Side-chain swaps in a nanobody against a plant HSF-type domain

The starting design was a 124-residue nanobody set against a largely helical surface of an HSF-type DNA-binding domain-containing protein from Brassicaceae. All structures and changes in binding were computed, not measured. Residues are numbered sequentially along each chain, without an antibody scheme.

Target: MLQFNSDLYGVLEDPSLESIISWSKSNKSFVIWDPKELIDRGILAQYCYQDLPMLFRFLRLHGFTKVKGSRHLEFGHKKYFARGHPELMEKLQLEVAEKIKKKA

Starting nanobody: DVQLVESGGGLVHPGGSLRLSCAASGRTESIYNMGWFRQAPGKDREFVAAIFWDDGATYYADSVQGRFTISRDNDKNSVYLQMNSLKPEDTAVYYCAARTLEVLGNYPLYADYWGRGTQVTVSS

The binder's CDR2 lay against target Met54 and Arg57, forming salt bridges to the arginine through Asp54 and Asp55. Its framework residues Phe37 and Phe47 packed against target Tyr49, while CDR3 reached from that tyrosine past Phe58 and His62 to the target's C-terminal helix. Each mutant was built on the best design so far, the current lead, and compared with it.

Asp54→Gln, in CDR2, was predicted to be an improvement. The aspartate's salt bridge to target Arg57 gave way to glutamine packing against target Lys103. The pose shifted, bringing binder Glu29 onto target Lys101 and binder Tyr32 onto target Phe58 and Ile100. A neutral side chain may have freed the nanobody to settle against the C-terminal helix. This mutant became the current lead.

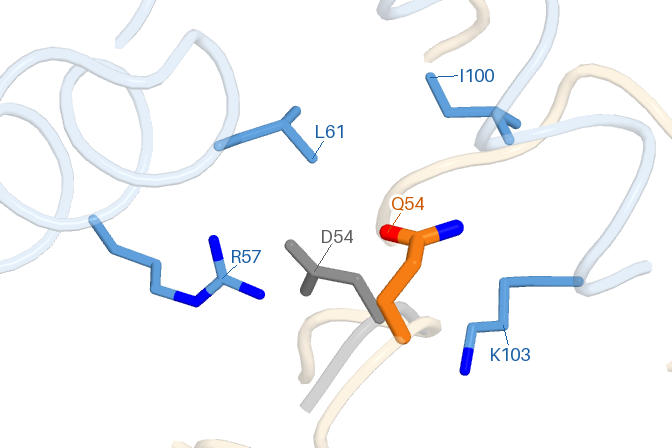
Asp54→Gln near target Arg57 and Lys103, with the old binder laid onto the new pose (old side chain gray, new orange, target blue). In every panel, a dashed line is a polar contact in that particular model; the text follows the consensus of the predictions, so the two can differ.

For Ser30→Thr, Arg99→Ser and Asn106→Thr together, the computed result was a severe deterioration in binding. No reliable pose emerged. Binder Ser30 and Asn106 had only grazed the target, whereas Arg99 in CDR3 had hydrogen-bonded to target Tyr49 and the Gln46 backbone. Serine was probably too short to do the same, although the swaps were not separated.

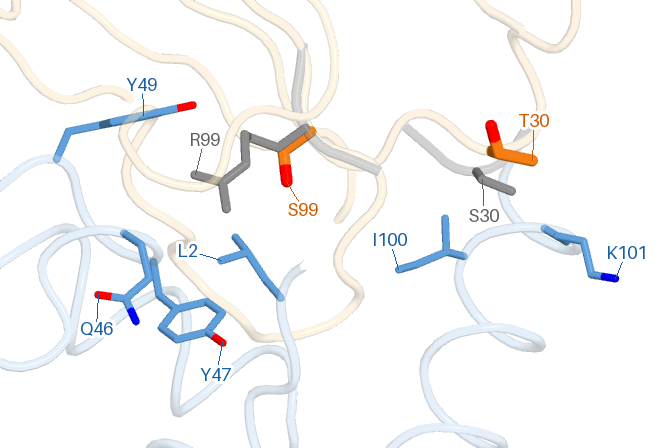
Arg99→Ser and Ser30→Thr, overlaid on the lead's pose near target Gln46, Tyr49, Ile100 and Lys101.

The mutant carrying Phe52→Arg and Leu109→His was modelled as a much weaker binder than the current lead. Its placement was uncertain. Binder Phe52 had packed against target Met54 and Arg57, and binder Leu109 against target Met1. Both swaps made hydrophobic contacts polar, and the new arginine may also have been repelled by target Arg57.

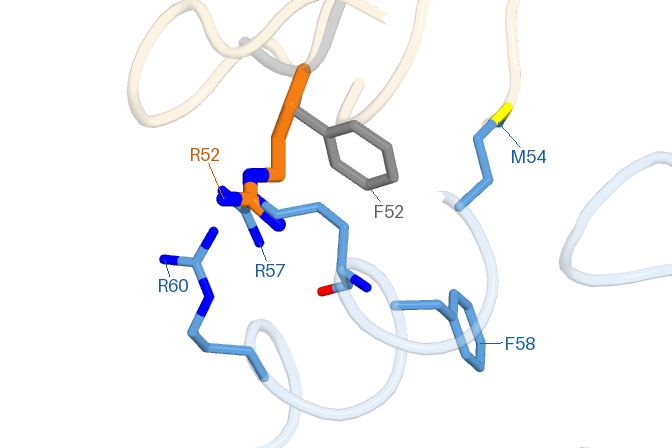
Phe52→Arg, overlaid on the lead's pose near target Met54, Arg57 and Arg60.

Tyr110→Phe, in CDR3, was likely a major setback. The tyrosine had nestled among target Leu2, Phe4, Tyr47, Phe58, His62 and Gln93, hydrogen-bonding to the histidine. Phenylalanine touched only target Phe58 and Leu61, in a shifted pose. Since the side chains differ by just a hydroxyl, that group appeared to hold the ring in its pocket.

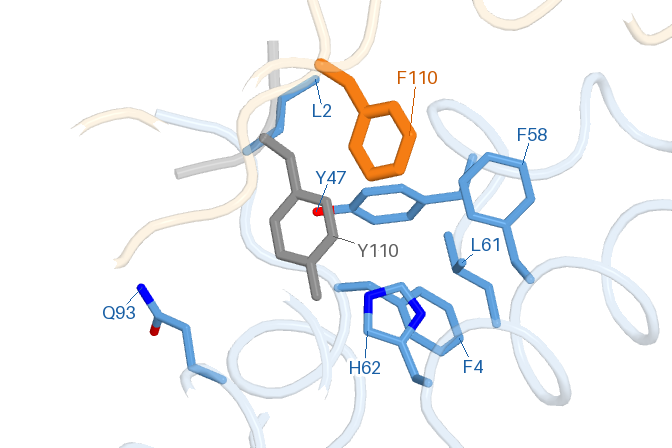
Tyr110→Phe among target Leu2, Phe4, Tyr47, Phe58, Leu61 and His62.

With Asn106→Phe, predicted binding fell sharply. This CDR3 asparagine had scarcely touched target Leu94, yet the mutant had no dependable pose. The contacts did not explain the loss, though a bulky ring might have disturbed the loop.

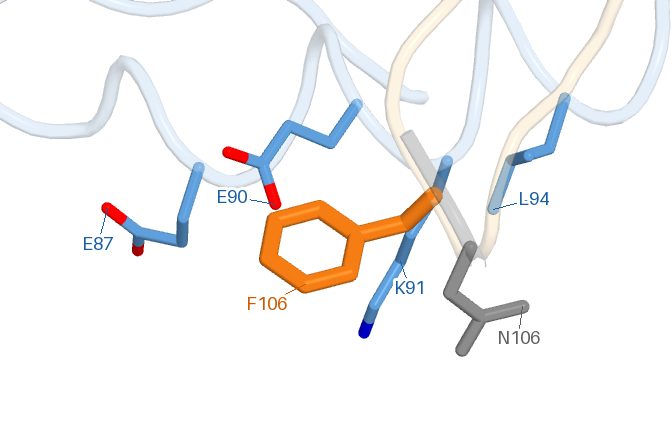
Asn106→Phe, overlaid on the lead's pose near target Glu90, Lys91 and Leu94.

Ser30→Asn, Gln54→Asp and Asp112→Ala gave a binder expected to be weaker than the current lead. The restored aspartate formed salt bridges with target Arg57 and Lys103, while binder Asn30 and Ala112 made no steady contact. The pose moved, pulling binder Glu29 off target Lys101 and binder Tyr32 off target Leu61 and Ile100. This fitted the earlier preference for glutamine, suggesting that salt bridges could come at the cost of packing elsewhere.

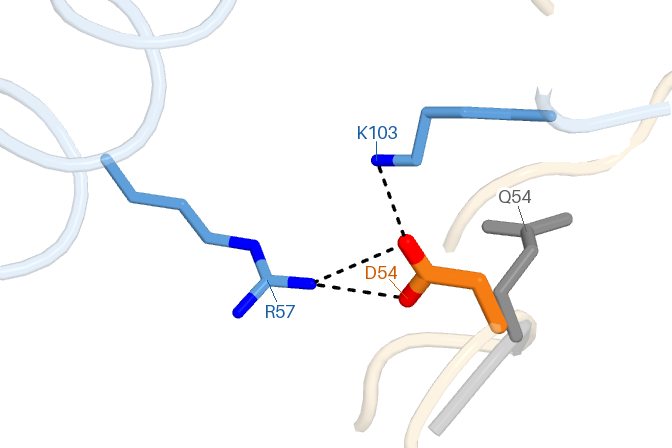
Gln54→Asp beside target Arg57 and Lys103, with the old binder laid onto the new pose.

Asp55→Arg, Arg99→Leu and Leu109→Lys were together predicted to be a large setback. The mutant could not be placed with confidence. Any of the swaps could have contributed: the first replaced a salt bridge to target Arg57 with like charges, the second removed hydrogen-bond donors from target Gln46 and Tyr49, and the third put a charge beside target Met1.

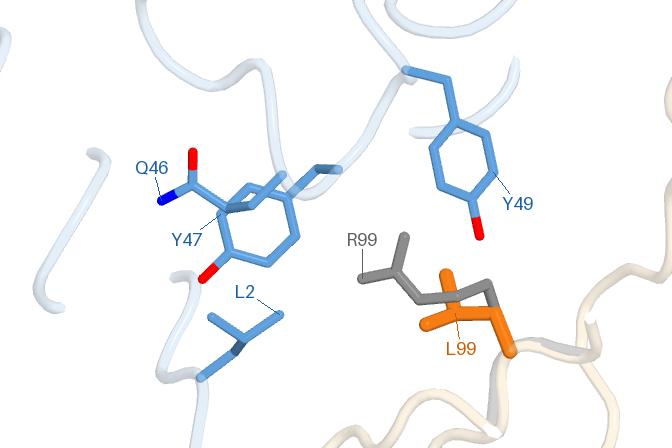
Arg99→Leu, overlaid on the lead's pose near target Gln46, Tyr47 and Tyr49.

For Pro108→Leu, the prediction was that binding deteriorated. This CDR3 proline had packed against target Gln93 and Leu94, its backbone hydrogen-bonding to target Gln3. Leucine instead met target His62, Val96, Ala97 and Ile100 as the pose shifted, and binder Tyr32 left target Ile100. Proline's rigidity may have mattered more than added hydrophobic bulk.

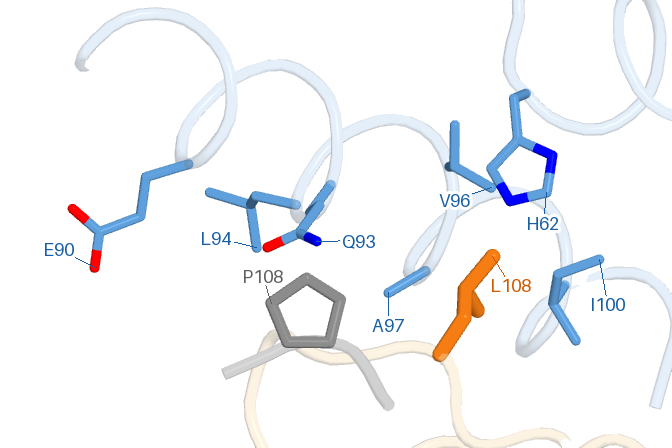
Pro108→Leu near target Gln93, Leu94, Val96 and Ile100.

The Glu29→Lys, Phe52→Ser and Leu109→Tyr mutant was computed to bind far more weakly than the current lead. It found no convincing pose. The first swap set a positive charge near target Lys101, the second stripped the ring from target Met54 and Arg57, and the third altered packing on target Met1. The first two seemed chemically unfavorable, but their effects could not be disentangled.

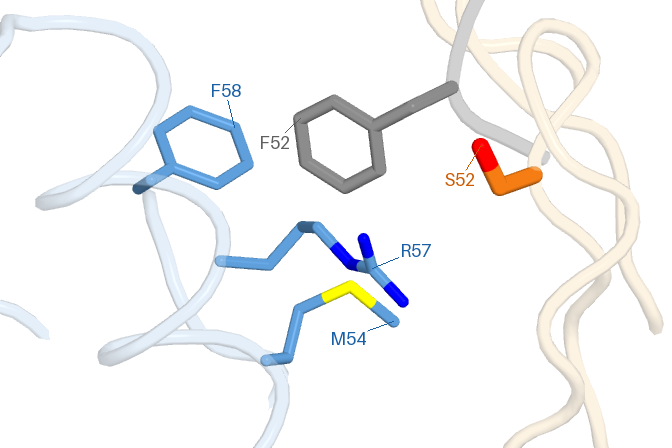
Phe52→Ser beside target Met54, Arg57 and Phe58.

Trp53→Leu with Arg99→Lys was likely a large improvement. Neither residue at binder position 53, in CDR2, contacted the target steadily. Lysine kept the hydrogen bond to the target Gln46 backbone, lost the one to Tyr49, and packed against both Tyr47 and Tyr49. Binder Phe52 also reached target Phe58, and binder Tyr110 gained a hydrogen bond to target Gln93. The slimmer lysine may have allowed a closer fit. Both swaps passed into the current lead.

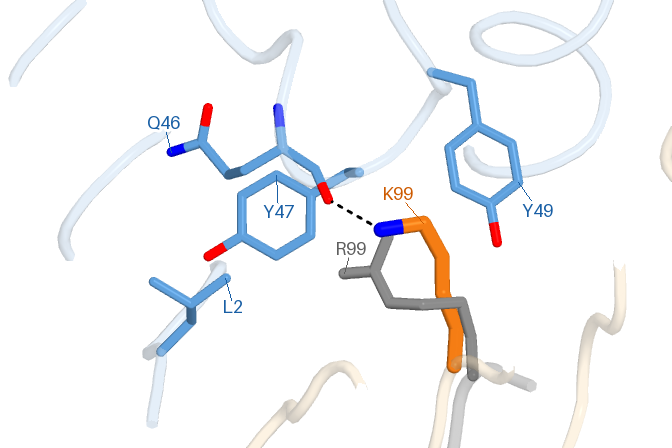
Arg99→Lys beside target Gln46, Tyr47 and Tyr49.

With Phe52→Ile, Tyr59→Gln and Tyr110→Phe, modelled binding dropped steeply. No pose was trustworthy. The CDR2 swaps removed rings that had covered target Met54 and Arg57, while the CDR3 swap removed the hydroxyl available to target His62 and Gln93. That swap had already been costly alone, so the others could not be judged.

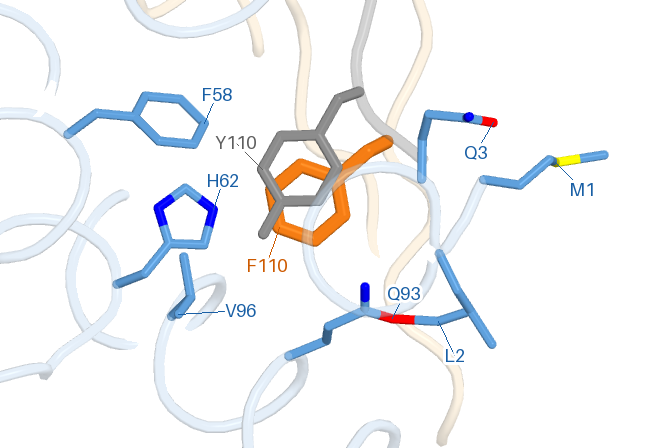
Tyr110→Phe near target Leu2, Phe58, His62 and Gln93.

The Lys99→Arg mutant was predicted to be a weaker binder than the current lead. Arginine still bonded to the target Gln46 backbone and packed on Tyr49, but lost the packing on Tyr47, and binder Tyr110 lost its bond to target Gln93. Because binder Leu53 stayed in place, this reversal showed that lysine itself contributed to the earlier predicted gain.

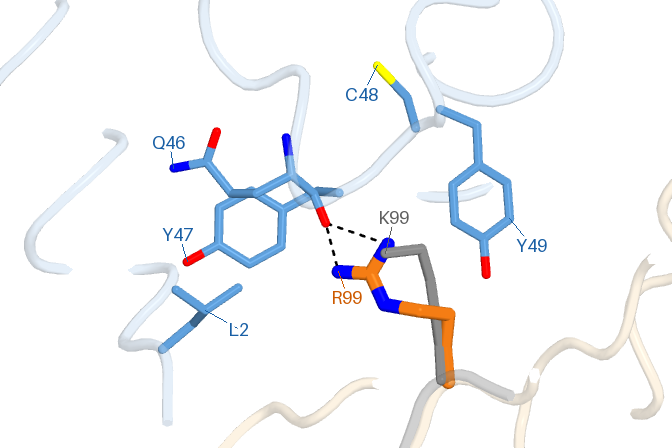
Lys99→Arg beside target Gln46, Tyr47 and Tyr49.

Ala98→Met with Tyr110→Met was likely a severe setback. The mutant lacked a well-defined pose. Binder Ala98 had only brushed target Tyr49 and may have had little room to grow. Methionine at binder position 110 offered neither a ring for target Phe4, Tyr47 and Phe58 nor a hydroxyl for His62, which was plausibly the greater loss.

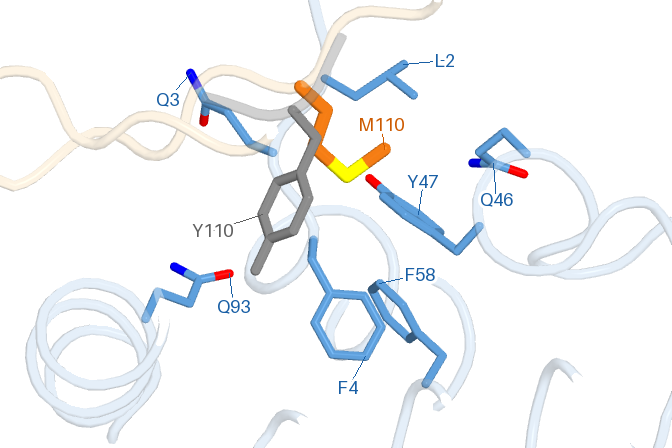
Tyr110→Met, overlaid on the lead's pose near target Phe4, Tyr47 and Phe58.

For Lys99→Leu, the calculation indicated much poorer binding. Leucine gave up the hydrogen bond to the target Gln46 backbone and the packing on Tyr47 and Tyr49, touching target Phe58 instead in a shifted pose. Despite its aromatic surroundings, the site appeared to need a long side chain ending in a hydrogen-bond donor.

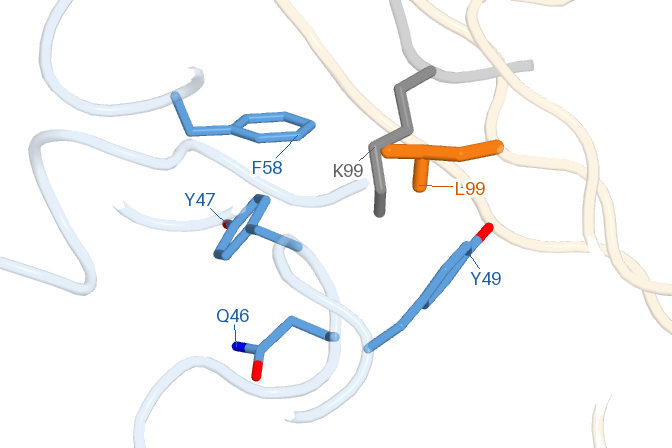
Lys99→Leu near target Gln46, Tyr47, Tyr49 and Phe58.

Tyr59→Gln, Ala98→Val and Lys99→Leu produced a binder expected to be far weaker than the current lead. Its position on the target was unresolved. Binder Tyr59 had covered target Pro53, Met54 and Arg57, and valine added bulk near target Tyr49. Losing the lysine, already damaging alone, could have accounted for the result.

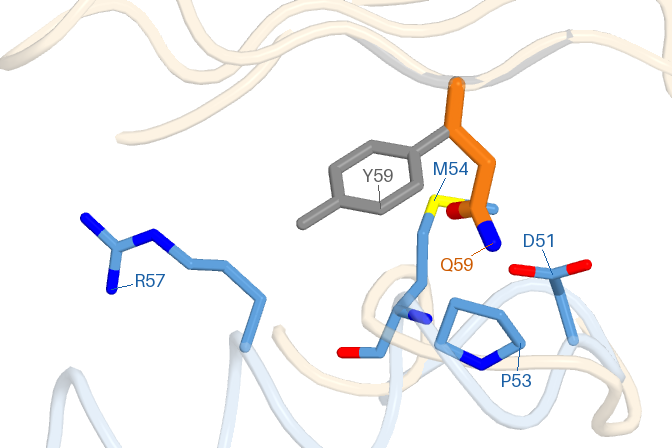
Tyr59→Gln, overlaid on the lead's pose near target Pro53, Met54 and Arg57.

Ala97→Ile, Tyr107→His and Leu109→Trp, all in CDR3, were together predicted to be an improvement. Isoleucine packed against target Tyr49, which alanine had only grazed. Histidine packed on and hydrogen-bonded to target Glu90, which tyrosine had hardly reached, and tryptophan kept leucine's contacts with target Met1 and Gln3. Binder Tyr110 lost its bond to target Gln93. Firmer contacts around the site probably helped, though no single swap could be credited. All were retained.

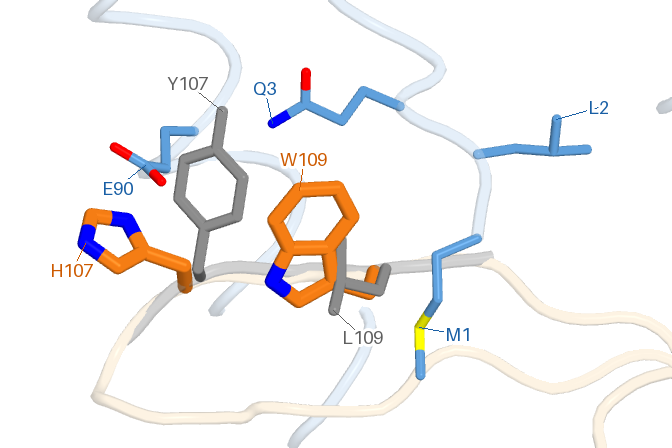
Leu109→Trp and Tyr107→His near target Met1, Gln3 and Glu90.

That mutant was the best design overall, with a confidently modelled interface and predicted binding far better than at the start. It carried Trp53→Leu, Asp54→Gln, Ala97→Ile, Arg99→Lys, Tyr107→His and Leu109→Trp.

Final nanobody: DVQLVESGGGLVHPGGSLRLSCAASGRTESIYNMGWFRQAPGKDREFVAAIFLQDGATYYADSVQGRFTISRDNDKNSVYLQMNSLKPEDTAVYYCIAKTLEVLGNHPWYADYWGRGTQVTVSS

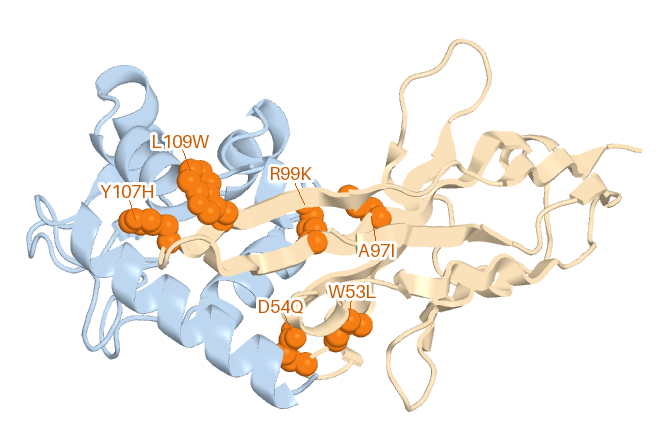
The final complex, with the target pale blue, the binder pale orange and side chains differing from the start as orange spheres.

The predictions most clearly favored tyrosine at binder position 110, filling the aromatic pocket and bonding to target His62, and lysine at 99, reaching past target Tyr49 to the Gln46 backbone. They also preferred neutral glutamine to aspartate at binder position 54, and proline to leucine at 108. With support only from combined swaps, they favored binder rings at 52 and 59 over target Met54 and Arg57, an acid at 55, and the grouping of Ile97, His107 and Trp109. They argued against removing the Tyr110 hydroxyl, placing a short or purely hydrophobic side chain at binder position 99, adding a bulky ring at 106 and, more tentatively, facing target Arg57 or Lys101 with positive charge.